Side-chain swaps in a minibinder against a phage protein

The target was a phage protein of bacterial origin, with the sequence: MTNIVYRIQDADGRGPWKLGFSRHWVEDRDDHDLLIPWYREFGRVDQRAIVGMHIGCGCRTEEQLRRWFTPTEYARLVEFGYRAVQMEVGRILAESNIQCVFERVRPLRWDVEPFALYEIGVKGVTA

The starting minibinder had the sequence: MPKGVRLGKVRANVSREILERIAEKIYRRFSPVYPNGEYVLDIEQDKVDPDIFIVEVEVREGGEIVNIQTVVFWSEAEVLAD

The predicted pose of the binder on its target:
Amino acid sequence: MTNIVYRIQDADGRGPWKLGFSRHWVEDRDDHDLLIPWYREFGRVDQRAIVGMHIGCGCRTEEQLRRWFTPTEYARLVEFGYRAVQMEVGRILAESNIQCVFERVRPLRWDVEPFALYEIGVKGVTA
Amino acid sequence: MPKGVRLGKVRANVSREILERIAEKIYRRFSPVYPNGEYVLDIEQDKVDPDIFIVEVEVREGGEIVNIQTVVFWSEAEVLAD
């Protein structure tokens, strides 16, 4: 069974929610209460066998990913060296209508397919 | 502080004992998998529930990052438990 996950990550495969970083790219949004961290949504996820695996949080669809990141937030993240990617993953450990937690045999930076989540507003507005 | 473990960025209002217990638990969990591992821990208390600790573990071997993993502790009691 092949599972596909979509996420935004930097060149090392790290997500954009690292400590002290979100203030640089997050917009003030009135719908952010609907977008909760995975640990608050899912609670404990079985991790006792997964220390050597590569674990991440992402989305099962591009549309889910667009709920997490506005065009402006995406453009800011791209300027910080982040990209939207799709990847094959192993097990989906938990999932909902907004996100999933997955495990992968390979590091999250490898064998990923970059894509444009949005046309960068600069291009779409003639920038 | 276990050998090979160091703190990176910390946003938590807790005793040094709590931070060191987190480091001990990370070391015990990861060191069997990464025998030459070095670990940098970024530790944050959750903004909504301050009893929750979010730990980003950066695992290095031979100077290279070989894994980055988030580990969550769900209470101080969990951190302090043997």
């Amino acid at each position: 069974m092949t599972n596909i996950v979509y996420r935004i990550q930097d060149a090392d495969g790290r997500g954009p929610w690292k400590l002290g970083f979100s203030r640089h790219w997050v917009e003030d949004r009135d719908d952010h209460d609907l977008l909760i961290p995975w640990y608050r949504e899912f609670g404990r996820v079985d991790q006792r066998a997964i220390v050597g695996m590569h674990i991440g949080c992402g989305c099962r669809t591009e549309e889910q990913l667009r709920r997490w990141f506005t065009p402006t937030e995406y453009a800011r993240l791209v300027e910080f060296g982040y990209r939207a990617v799709q990847m094959e993953v192993g097990r989906i450990l938990a999932e909902s209508n907004i996100q999933c937690v997955f495990e992968r045999v390979r590091p999250l930076r490898w064998d990923v397919e970059p894509f444009a989540l949005y046309e960068i507003g600069v291009k779409g507005v003639t920038a | 502080m276990p050998k090979g473990v160091r703190l990176g960025k910390v946003r938590a209002n807790v005793s040094r004992e709590i931070l060191e217990r987190i480091a001990e638990k990370i070391y015990r969990r990861f060191s069997p998998v990464y025998p030459n591992g070095e670990y940098v821990l970024d530790i944050e208390q959750d903004k909504v529930d301050p009893d929750i600790f979010i730990v980003e573990v950066e695992v290095r071997e031979g100077g290279e990052i070989v894994n980055i993993q988030t580990v969550v502790f769900w209470s101080e009691a969990e951190v302090l438990a043997d």

All structures and changes in binding described here are computational predictions, not experimental observations.

In the p.Ile54Phe variant, the predicted interaction with the target was greatly weakened relative to the starting binder, which served as the template. Ile54, in the binder's third strand, had rested against target Tyr39. With phenylalanine there, no reliable bound arrangement emerged. The rigid ring may have been too bulky for the space beside the tyrosine.

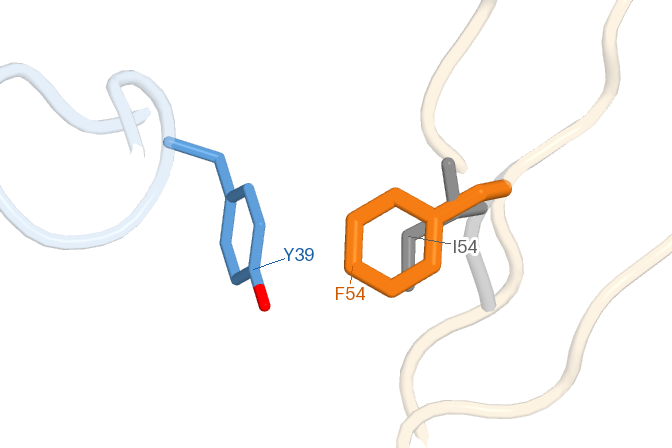
The p.Ile54Phe swap beside target Tyr39, with the old side chain in gray, the new one in orange and the target in blue. Each close-up shows one of several predicted models, with close polar atoms joined by dashes; the description keeps to bonds found in a majority of the models.

Applied to the template, p.Val72Ile was predicted to be binding-neutral. Val72, in the binder's fifth strand, lay against target Trp38 and Tyr39. Isoleucine kept those contacts and also met target Asp46, with a hydrogen bond involving the backbone. The aromatic patch apparently accepted a slightly larger branched hydrocarbon without rewarding it, and valine stayed.

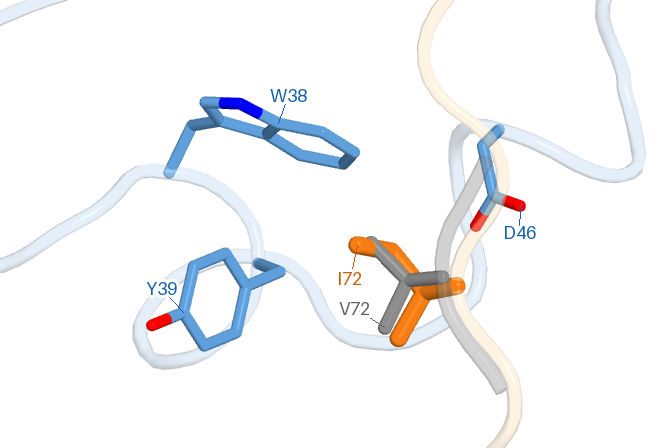
The p.Val72Ile swap with target Trp38, Tyr39 and Asp46.

Carrying p.Ile54Met, the binder was expected to bind worse than the template. Methionine still leaned on target Tyr39, so no lost contact accounted for the decline. Isoleucine branches close to the backbone and suits a strand, whereas methionine is flexible and may have held the same contact less firmly.

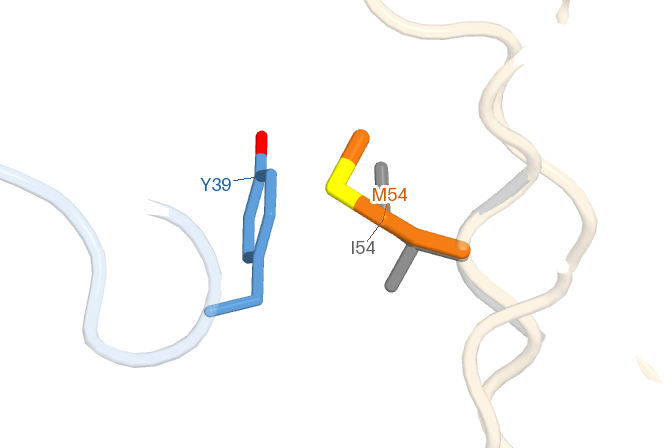
The p.Ile54Met swap beside target Tyr39.

The p.Asp46Ser swap likely made the binder neither tighter nor looser. Asp46, in a binder loop, had touched and hydrogen-bonded to target Tyr39 and formed a salt bridge with target Arg40. Serine made no lasting contact. Elsewhere, binder Arg29 and Gln69 gained hydrogen bonds to the backbone of target Ala49 and Ile50, respectively, and binder Tyr34 met target Val51. These may have offset the loss, or the aspartate may have contributed little. The swap was not kept.

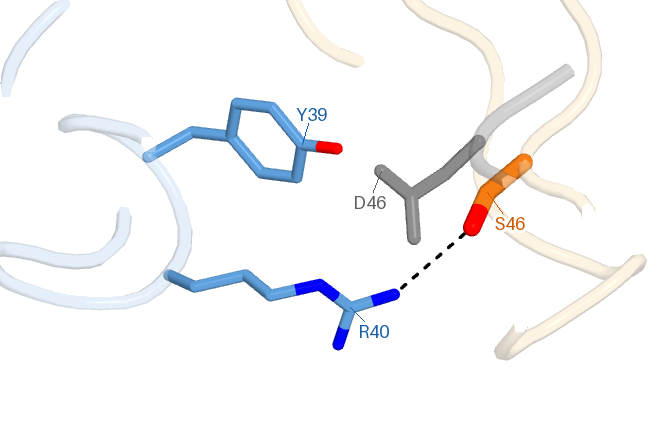
The p.Asp46Ser swap with target Tyr39 and Arg40.

The modelled outcome of p.Arg11Leu for engagement of the target was no change. Arginine and leucine both lay against target Leu19 from this binder loop. The contact probably needed only a stretch of hydrocarbon, which either could supply. The template retained arginine.

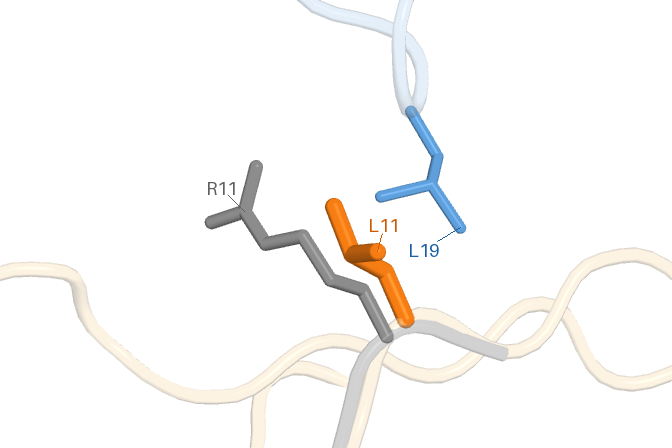
The p.Arg11Leu swap beside target Leu19.

The p.Trp74Asp variant was predicted to bind the target far less tightly than the template. From a binder loop, Trp74 had covered target Tyr39, Gly43 and Arg44. Aspartate held none of them, and the salt bridge from binder Glu78 to target Arg44 also disappeared. New contacts from binder Ala81 to target Trp38 and Tyr39 did not compensate. A small carboxylate was evidently no substitute for a flat ring, even near an arginine.

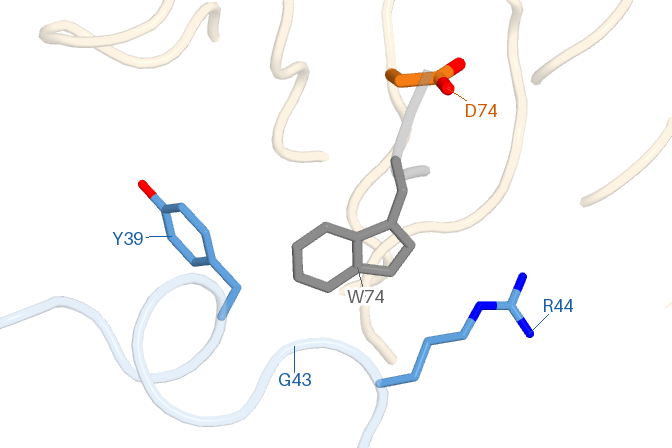
The p.Trp74Asp swap with target Tyr39, Gly43 and Arg44.

In the p.Asp46Asn variant, the computed interaction with the target was preserved. The neutral amide kept the hydrogen bond to target Tyr39, but the salt bridge to target Arg40 was lost, as was binder Val48's contact with that arginine. Binder Tyr34 and Gln69 gained contacts around target Ile50 and Val51. Together with the serine result, this suggested that the charge at binder position 46 was dispensable, although aspartate remained.

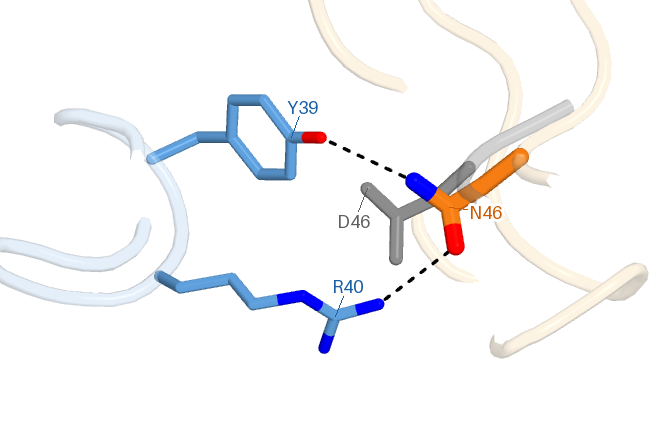
The p.Asp46Asn swap with target Tyr39 and Arg40.

Applied to the template, p.Glu56Gln favored binding in the prediction, and this design became the new template. Both side chains, in the binder's third strand, only grazed target Arg14 and Lys18. Binder Arg29, Tyr34 and Gln69 gained contacts with target Ala49, Val51 and Ile50, respectively, but these had also appeared with p.Asp46Ser, to no net benefit. The contacts therefore left unexplained the advantage of removing an acid near basic residues.

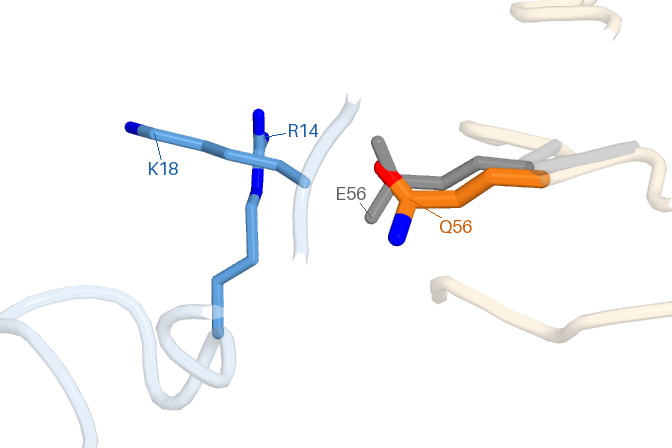
The p.Glu56Gln swap with target Arg14 and Lys18.

Carrying p.Glu78Leu, the binder was expected to bind much worse than the template. Glu78, in the binder's second helix, had formed a salt bridge with target Arg44. Leucine could not pair with the charge and found no stable partner. Binder Tyr34 and Gln69 also lost contacts around target Ile50 and Val51, so the salt bridge may have helped to seat the binder as a whole.

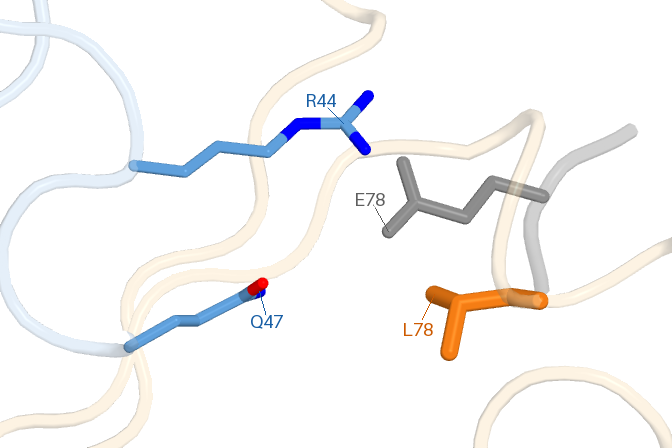
The p.Glu78Leu swap with target Arg44 and Gln47.

The p.Ile54Glu swap likely made the binder looser than the template. Glutamate still lay against target Tyr39, and target Arg14 even gained a salt bridge from binder Asp42 and a hydrogen bond from binder Gln56. A charge at this nonpolar contact may have cost more than those bonds returned. Like phenylalanine and methionine, glutamate also lacked the compact branching of isoleucine.

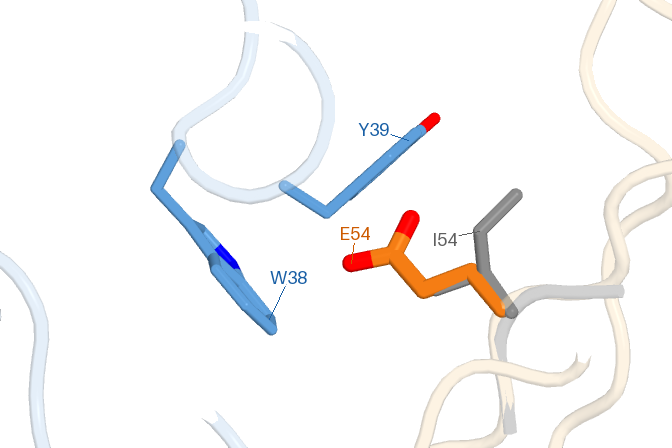
The p.Ile54Glu swap with target Trp38 and Tyr39.

The predicted outcome of p.Glu44Leu for engagement of the target was a large loss. Glu44, in the binder's second strand, had rested on target Leu19, whereas leucine only brushed it. A more hydrophobic side chain thus made a poorer contact with a hydrophobic partner. Its shorter, forked shape may have been responsible, though so small a change in contact hardly explained the size of the loss.

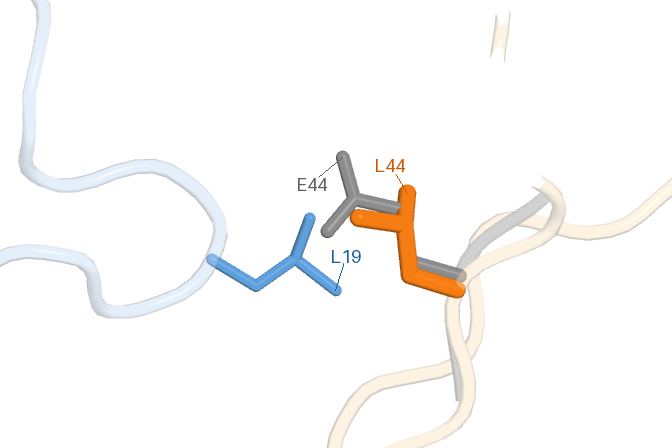
The p.Glu44Leu swap beside target Leu19.

The p.Ile52Met variant was expected to bind the target less tightly than the template. Methionine, like the isoleucine in this binder loop, touched target Tyr39. However, binder Asp46 no longer packed against that tyrosine, and a new hydrogen bond from binder Gln56 to target Arg14 did not rescue the design. As at position 54, a compact branched side chain seemed to fit better than a flexible one.

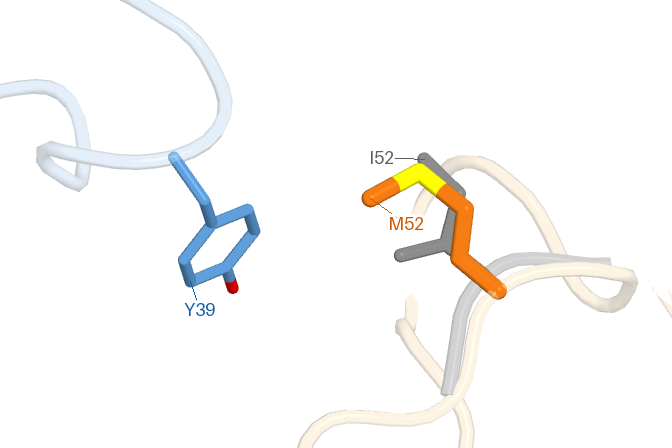
The p.Ile52Met swap beside target Tyr39.

In the p.Val71Leu variant, the modelled interaction with the target was weakened. Val71, in the binder's fifth strand, had scarcely reached target Asp46. Leucine pressed against it, while binder Val72 lost its packing on that aspartate and binder Tyr34 left target Val51. Extra hydrocarbon beside a carboxylate probably offered little and may have displaced the neighboring contacts.

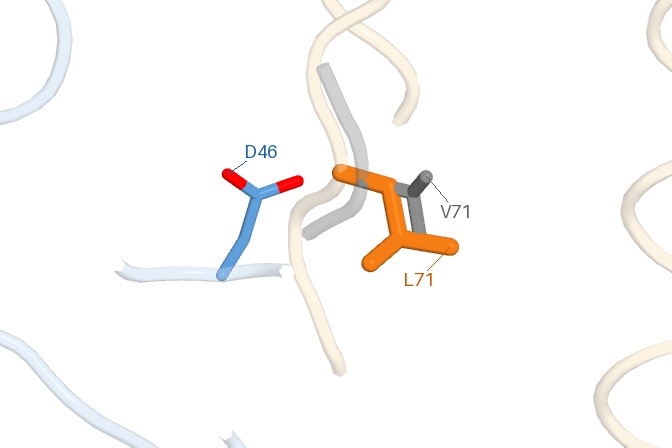
The p.Val71Leu swap beside target Asp46.

Applied to the template, p.Lys9Gly was computed to be binding-neutral. Lys9, in a binder loop, had lain against target Leu19, and glycine kept only a glancing contact. Since removing the whole side chain made no clear difference, that contact appeared peripheral. Lysine was retained.

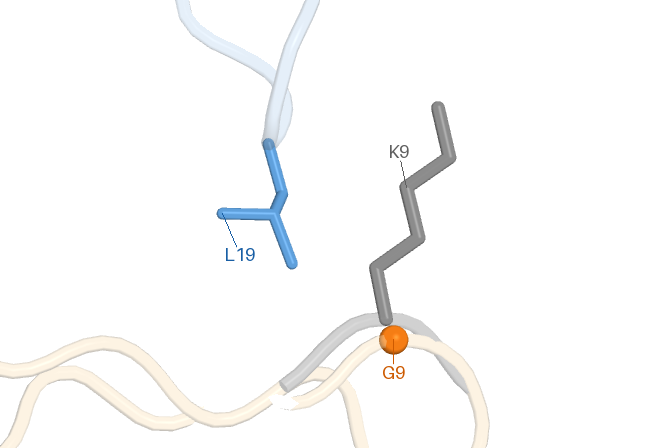
The p.Lys9Gly swap beside target Leu19.

Carrying p.Gln69Pro, the binder was predicted to bind better than the template, and the swap was carried forward. Gln69, in a binder loop, had hydrogen-bonded to the backbone of target Ile50, Val51 and Met53 and touched target Val51 and Ile55. Proline made no persistent target contact. Binder Arg29 and Asn67 also lost hydrogen bonds to the backbone of target Ala49 and Val51, respectively, and binder Tyr34 left Val51, while binder Ile68 gained a contact with target Gly13. These changes did not explain the improvement. Proline restricts the backbone and may have fixed the loop in a shape suited to the target.

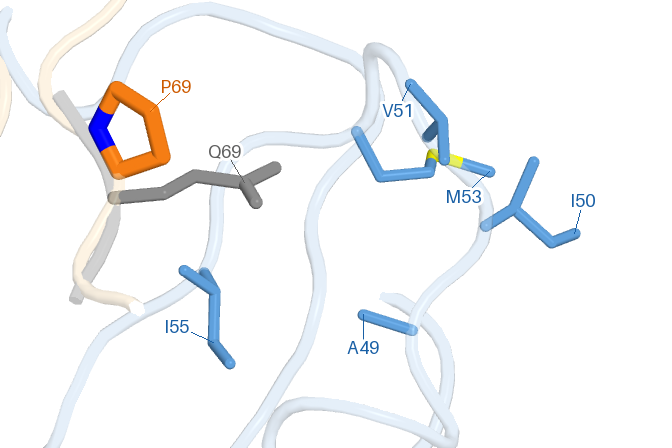
The p.Gln69Pro swap with target Ala49, Ile50, Val51, Met53 and Ile55.

The p.Gln56Phe swap likely made the binder looser than the template. Glutamine had only skimmed target Arg14, Trp17, Lys18 and Leu19, whereas the ring settled on Leu19. Meanwhile, binder Arg29 lost its contact with target Val51, and binder Asn67 and Val72 lost backbone hydrogen bonds with target Met53 and Asp46, respectively. The bulky ring may have won its local contact by shifting the rest of the binder.

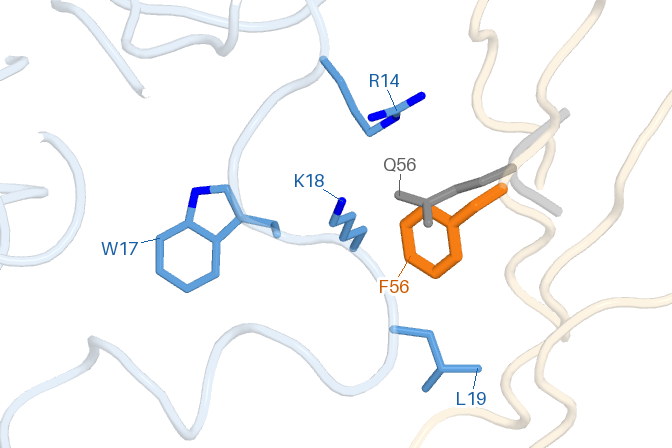
The p.Gln56Phe swap with target Arg14, Trp17, Lys18 and Leu19.

The computed outcome of p.Val72Gln for engagement of the target was a severe loss. Binder Val72 had packed against target Trp38 and Tyr39 and shared a backbone hydrogen bond with target Asp46. With glutamine, the binder could not be placed with confidence. Since isoleucine had been tolerated, this aromatic patch seemed to need a branched nonpolar partner rather than a flexible amide.

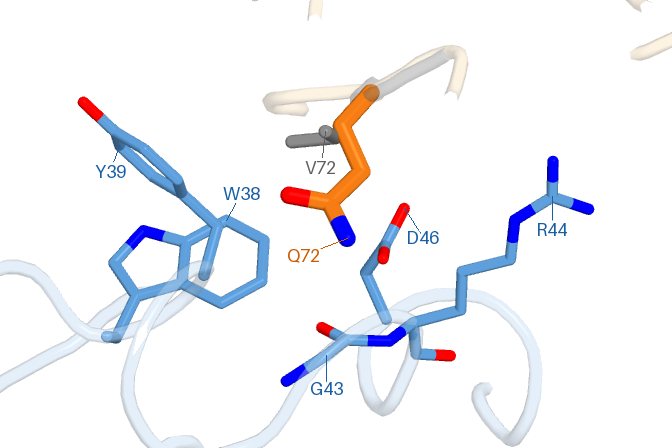
The p.Val72Gln swap with target Trp38, Tyr39, Gly43, Arg44 and Asp46.

The p.Trp74His variant was predicted to bind the target more tightly than the template, and it became the template in turn. Histidine stayed against target Gly43 and Arg44 but gave up the tryptophan's contact with target Tyr39. Taken with the aspartate result, this suggested that a ring over the glycine and arginine mattered more than reaching the tyrosine. The smaller, more polar ring may have fitted there more easily, though no new contact accounted for the gain.

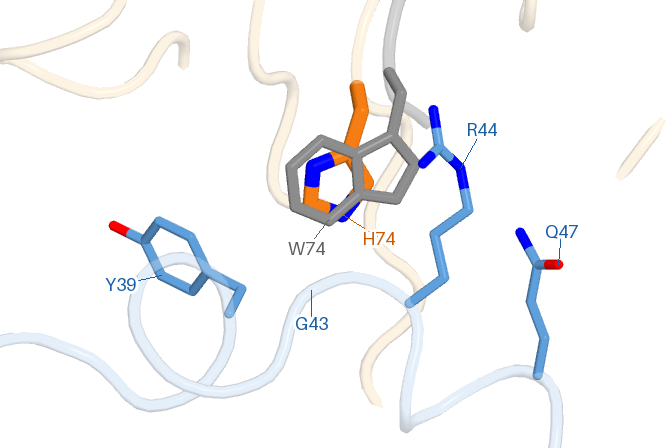
The p.Trp74His swap with target Tyr39, Gly43, Arg44 and Gln47.

In the p.Glu44Arg variant, the predicted interaction with the target was weakened. Arginine lay against target Leu19 just as the binder's glutamate had, so the contacts did not explain the decline. With leucine also disfavored, the position may have depended on the acid itself, perhaps because of the basic residues on this face of the target.

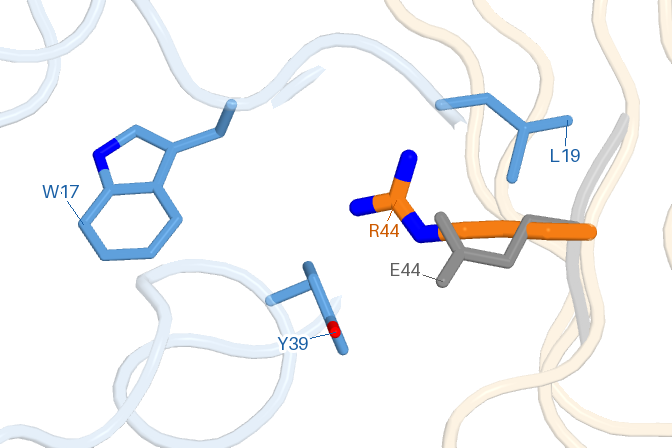
The p.Glu44Arg swap with target Trp17, Leu19 and Tyr39.

The best design combined p.Glu56Gln, p.Gln69Pro and p.Trp74His. It had a confidently modelled interface and was predicted to bind far better than the starting binder. Its sequence was: MPKGVRLGKVRANVSREILERIAEKIYRRFSPVYPNGEYVLDIEQDKVDPDIFIVQVEVREGGEIVNIPTVVFHSEAEVLAD

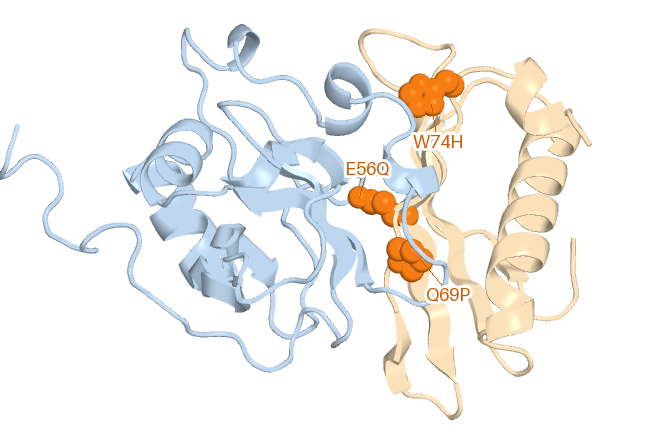
The final complex, with the target in pale blue, the binder in pale orange and the side chains that differ from the start as orange spheres.

The predictions favored compact, branched hydrocarbons against target Trp38 and Tyr39: isoleucine at binder positions 52 and 54, and valine or isoleucine at 72. Around target Gly43 and Arg44, they favored a ring at binder position 74, histidine over tryptophan, and glutamate at 78 for the salt bridge. Near target Leu19, they preferred glutamate at binder position 44 and glutamine at 56. Proline was favored at binder position 69, despite the hydrogen bonds it gave up.

Binder positions 9, 11 and 46 tolerated the swaps tried. Other contacts in the final model went untested, including those of binder Arg29, Phe30 and Val33 with target Val51, binder Glu58 with target Arg14, and binder Asn67 with target Met53 and His54.

The predictions argued against flexible, polar or aromatic replacements for the branched residues facing target Tyr39, against losing the ring or the acid beside target Arg44, and against leucine or arginine at binder position 44. They also disfavored added bulk at binder positions 56 and 71, where a new local contact came with losses elsewhere in the interface.